Q: The target is a bacterial type II toxin-antitoxin mRNA interferase toxin of the RelE/StbE family: MSLRWTRTALADLDAIFAAIAQDRPRAAERVIMALLSLGGGLLRHPRQGRPGRLHQTRELAAPRLPYVIVYALSPSLIDVETDVTILRVVHGAMRWPPEVPPQ

The starting antibody Fv has heavy (HC) and light (LC) chains, each numbered sequentially: VH: EVQLVESGPALVKPTQTLTLTCSFSGFSDDDDSSLVSWIRQPPGKALEWLALIFSSDAGDYITYSSSLKTRLTISKDTSKSQVVLTMTNMDPVDTATYYCARDDLTDTVDDDPFELWGRGTLVTVSS VL: QPVLTQPPSASGTPGQRVTISCSGSSSNSQFRGASWYQQVPGTAPKLLIYGNNQRPSGVPDRFSGSKSATSASLAISGLQSEDEADYYCAAKPFGGLPMPVFGGGTKLTVL

A: All structures and binding outcomes here are computed predictions rather than measurements.

Q: Is changing LC proline 98 to glutamate likely to hurt the interaction?

A: Yes, predicted binding falls sharply. In CDR-L3, Pro98 rests against target Leu36, whereas the glutamate candidate has no reliable bound arrangement. A negative charge probably suits that hydrophobic spot poorly.

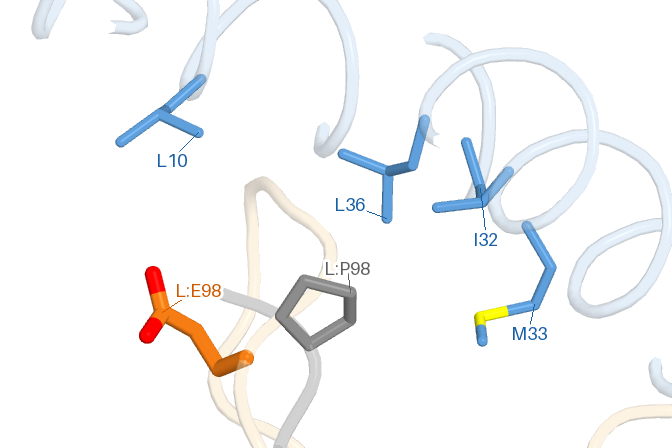
LC proline 98 (gray) to glutamate (orange), overlaid on the earlier pose with target Leu10, Ile32, Met33 and Leu36 (blue). Throughout, dashed lines are the polar contacts of just the one model drawn; the text goes by what most predictions agree on, which may be fewer bonds.

Q: How does LC proline 98 to asparagine stack up against the incumbent?

A: Far behind in predicted binding. Asparagine is neutral, yet the docking again becomes uncertain, so charge cannot be the whole explanation. Proline's nonpolar contact with target Leu36, its rigid backbone, or both may matter.

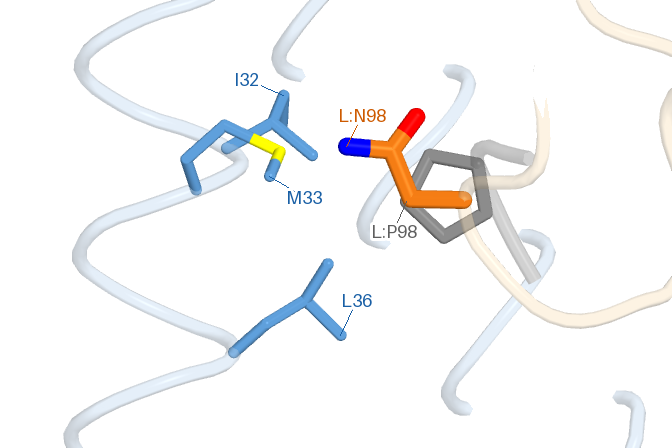
LC proline 98 to asparagine, overlaid near target Ile32, Met33 and Leu36.

Q: True or false: LC lysine 92 to arginine costs some binding.

A: True, the predicted loss is large. Both side chains form a salt bridge from CDR-L3 to target Glu29, so the contacts do not explain it.

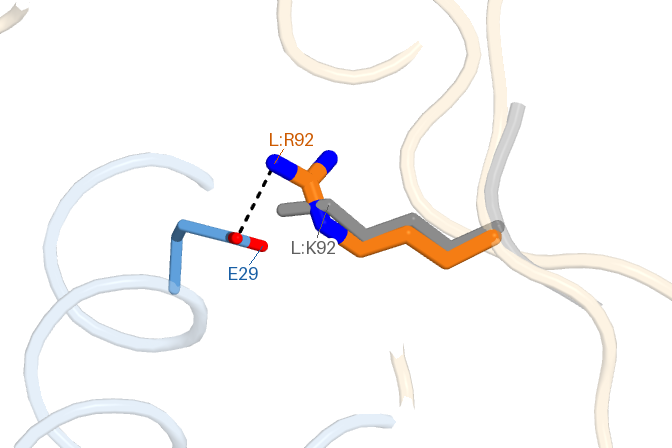
LC lysine 92 to arginine, with target Glu29.

Q: Does HC aspartate 107 to tryptophan strengthen binding?

A: No, modelled binding gets much weaker. Asp107 in CDR-H3 pairs with the positive charge of target Arg24. Bulky, neutral tryptophan cannot make that salt bridge, which may be why this candidate has no dependable placement.

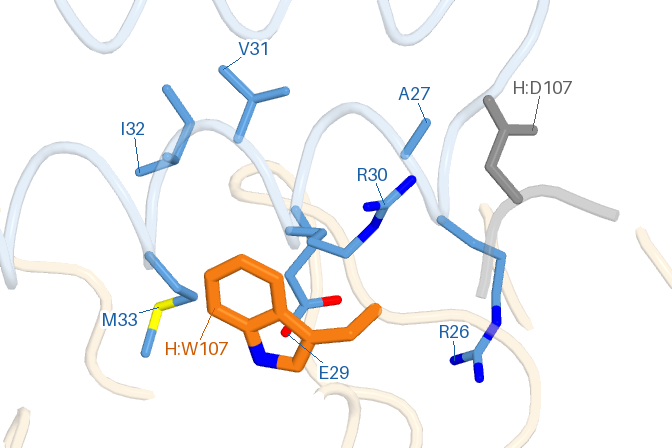
HC aspartate 107 to tryptophan, overlaid near target Arg26, Glu29 and Arg30.

Q: True or false: relative to the incumbent, HC tyrosine 61 to arginine favors binding.

A: False, it is predicted to disfavor binding strongly. Tyr61 in CDR-H2 lies across target Met33, Leu36 and Ser37, and with arginine the complex is uncertain. That largely nonpolar helical surface probably accommodates a long, charged side chain badly.

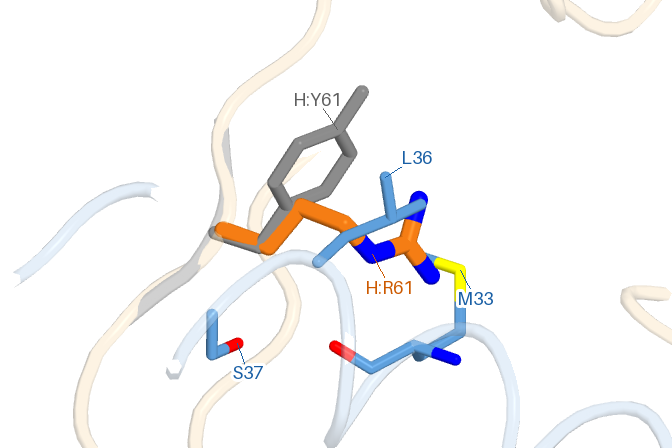
HC tyrosine 61 to arginine, overlaid near target Met33, Leu36 and Ser37.

Q: Does LC glycine 95 to isoleucine weaken or strengthen the grip?

A: It weakens the predicted grip. The backbone of Gly95 in CDR-L3 hydrogen-bonds to target Asp14. Isoleucine trades that bond for packing against target Leu10 and Asp14, while LC Arg32 comes off target Phe17 and LC Phe94 off target Asp14. The branched side chain may displace the surrounding loops.

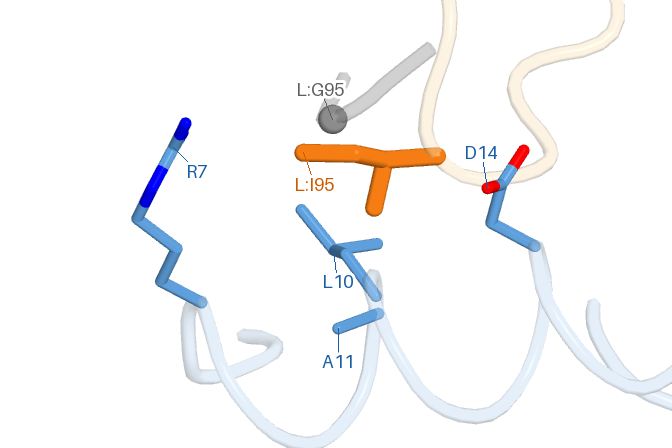
LC glycine 95 to isoleucine, with target Arg7, Leu10, Ala11 and Asp14.

Q: Is LC glycine 33 to tyrosine likely to hurt?

A: No, predicted binding stays about the same, so the incumbent remains. Gly33 in CDR-L1 only grazes target Phe17, while tyrosine packs against it. HC Asp111 also gains contacts with target Arg24 and Arg26, including a hydrogen bond to the latter's backbone. However, LC Arg32 loses target Phe17, so gains and losses may cancel.

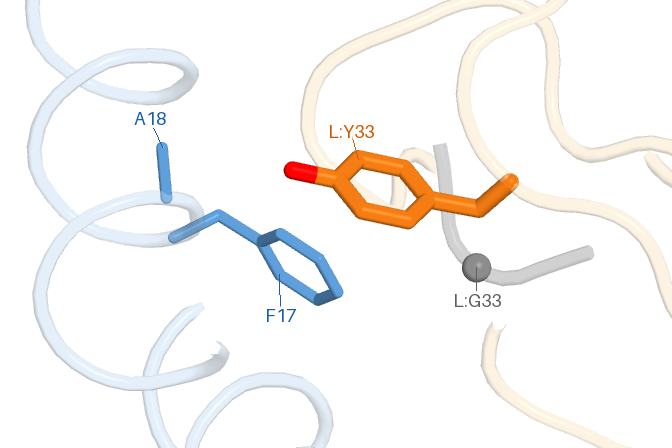
LC glycine 33 to tyrosine, with target Phe17 and Ala18.

Q: How does HC phenylalanine 54 to aspartate compare with the incumbent?

A: Its computed binding is far behind. Phe54 in CDR-H2 sits against target Met33, and aromatic rings generally pair well with methionine. Aspartate substitutes a small, charged group, plausibly explaining why no convincing complex emerges.

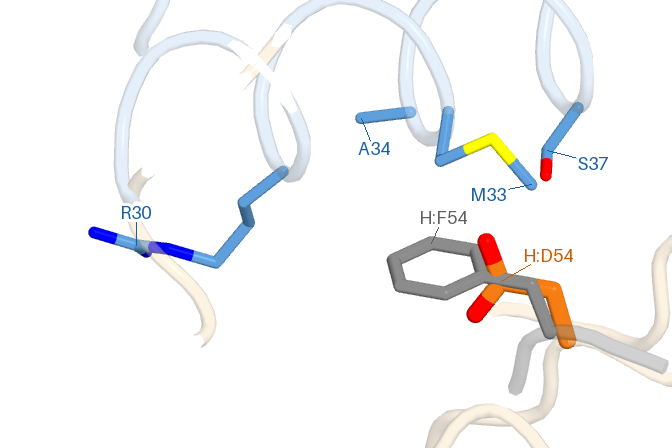
HC phenylalanine 54 to aspartate, overlaid near target Arg30, Met33, Ala34 and Ser37.

Q: True or false: LC phenylalanine 94 to tryptophan sacrifices binding.

A: True, a large loss is expected. Phe94 in CDR-L3 leans on target Asp14, but the tryptophan candidate cannot be placed with confidence. Both are aromatic, so the larger ring may simply not fit.

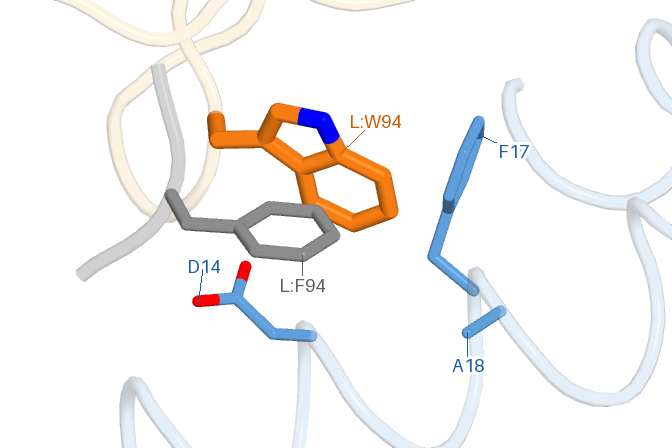
LC phenylalanine 94 to tryptophan, with target Asp14, Phe17 and Ala18.

Q: Does HC serine 56 to leucine make binding stronger?

A: No, it is predicted to be much weaker. Ser56 in CDR-H2 just brushes target Ser37, and leucine leaves the docking unresolved. Although the contact is light, this position may need something small or polar.

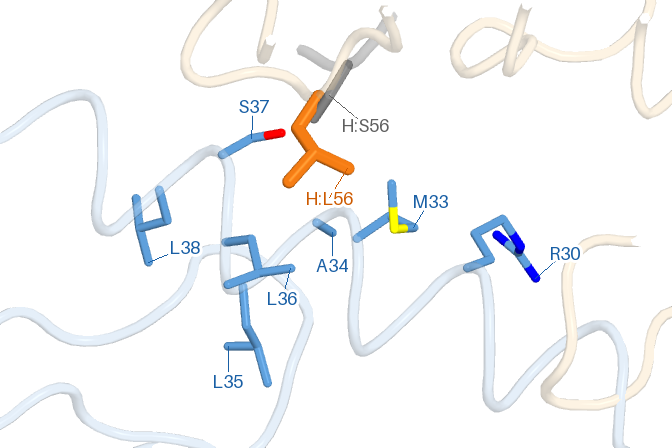
HC serine 56 to leucine, overlaid near target Ala34, Ser37 and Leu38.

Q: True or false: HC tyrosine 61 to tryptophan improves on the incumbent's binding.

A: False, modelled binding is far worse. Tyrosine's packing against target Met33, Leu36 and Ser37 gives way to an uncertain complex. Taken with arginine, this suggests that size or shape limits what fits here.

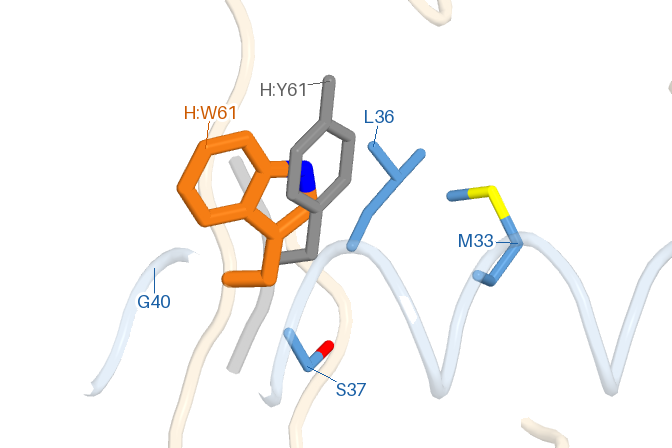
HC tyrosine 61 to tryptophan, overlaid near target Met33, Leu36, Ser37 and Gly40.

Q: Does HC threonine 106 to serine loosen or tighten the grip?

A: It tightens the predicted grip, and this candidate becomes the incumbent. Thr106 in CDR-H3 skims target Arg26, while serine skims target Arg30. Dropping a methyl group while keeping the hydroxyl might let the loop settle differently, but such faint contacts do not establish a cause.

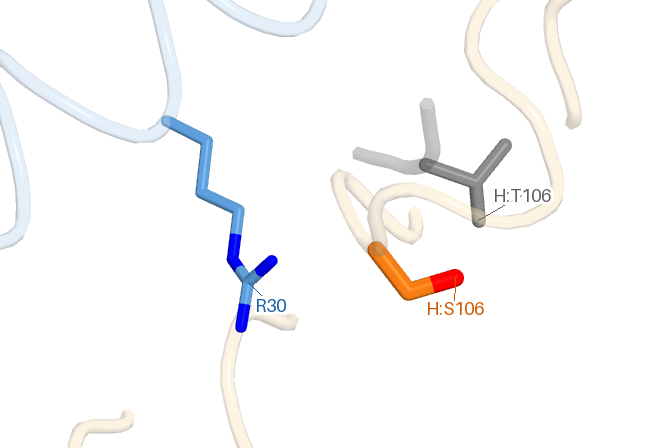
HC threonine 106 to serine, with target Arg30.

Q: With HC Ser106 carried forward, is LC alanine 34 to valine likely to hurt?

A: No, it is predicted to help, and the incumbent now carries both changes. Neither residue at this CDR-L1 position touches the target consistently, but LC Phe94 gains packing against target Phe17. Valine's extra bulk may support the neighboring loop from behind.

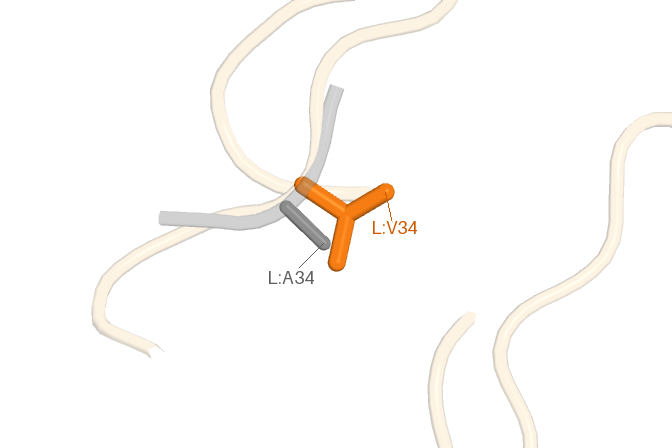
LC alanine 34 to valine, with no target residue close enough to draw.

Q: Where does LC phenylalanine 31 to arginine stand against that incumbent?

A: Far behind on computed binding. Neither side chain makes lasting target contact from CDR-L1. Yet target Asp14 loses its salt bridge with LC Arg32 and its hydrogen bond with the LC Gly95 backbone, and the HC Asp104 backbone loses its bond to target Arg26. Phenylalanine may help hold the binding loops in shape.

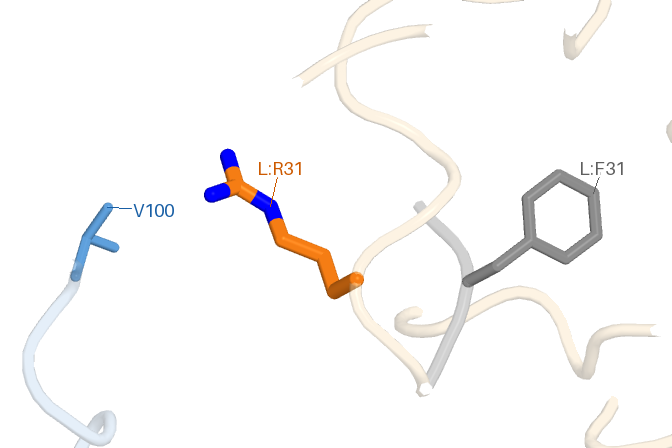
LC phenylalanine 31 to arginine, with the earlier binder overlaid on the new pose and target Val100 drawn.

Q: True or false: HC phenylalanine 54 to serine gives up some binding.

A: True, predicted binding drops steeply. In the incumbent, the ring covers target Met33 and Ser37, whereas serine yields no trustworthy pose. Since neutral serine and charged aspartate both fare badly, the missing ring is the likely common cause.

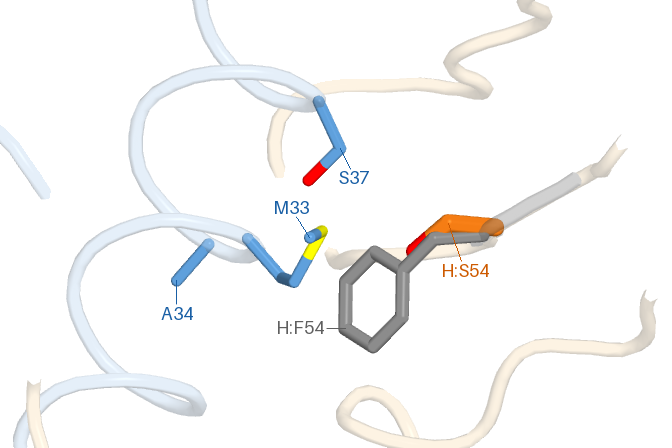
HC phenylalanine 54 to serine, overlaid near target Met33, Ala34 and Ser37.

Q: Does HC tyrosine 61 to valine strengthen binding?

A: No, modelled binding is roughly level, and tyrosine stays. Valine still meets target Met33, Leu36 and Ser37, suggesting that compact nonpolar packing suffices. HC Gly59 gains a backbone hydrogen bond to target Ser37 and LC Pro98 reaches target Met33, but LC Leu97 loses target Trp5 and Leu10.

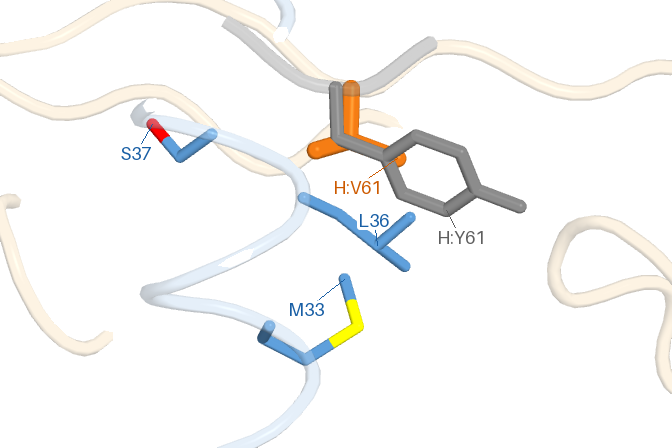
HC tyrosine 61 to valine, with target Met33, Leu36 and Ser37.

Q: Which design is best overall?

A: The one combining HC threonine 106 to serine with LC alanine 34 to valine, predicted to bind far better than the start: VH: EVQLVESGPALVKPTQTLTLTCSFSGFSDDDDSSLVSWIRQPPGKALEWLALIFSSDAGDYITYSSSLKTRLTISKDTSKSQVVLTMTNMDPVDTATYYCARDDLSDTVDDDPFELWGRGTLVTVSS VL: QPVLTQPPSASGTPGQRVTISCSGSSSNSQFRGVSWYQQVPGTAPKLLIYGNNQRPSGVPDRFSGSKSATSASLAISGLQSEDEADYYCAAKPFGGLPMPVFGGGTKLTVL

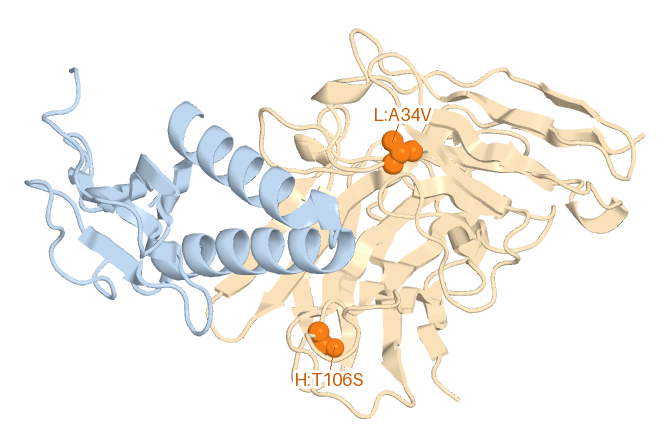
The final complex, with the target pale blue, the binder pale orange, and HC Ser106 and LC Val34 as orange spheres.

Q: What does this target want from a binder?

A: The predictions favor nonpolar cover over target Met33 and Leu36, flanked by complementary charges. In the confidently modelled final interface, that cover includes an aromatic ring at HC 54, proline at LC 98 and tyrosine at HC 61, where valine also serves. HC Asp103 and Asp107 pair with target Arg26 and Arg30, respectively, and LC Arg32 and Lys92 with target Asp14 and Glu29. Near target Asp14, phenylalanine is preferred at LC 94 and glycine at LC 95.

They also favor small, polar serines at HC 56 and 106, and nonpolar LC Phe31 and Val34 away from direct contact. They argue against polar replacements on the hydrophobic patch, against large substitutes at HC 56, HC 107 or LC 95, and against assuming similar residues are interchangeable: arginine at LC 92 and tryptophan at LC 94 or HC 61 each carry a large predicted cost.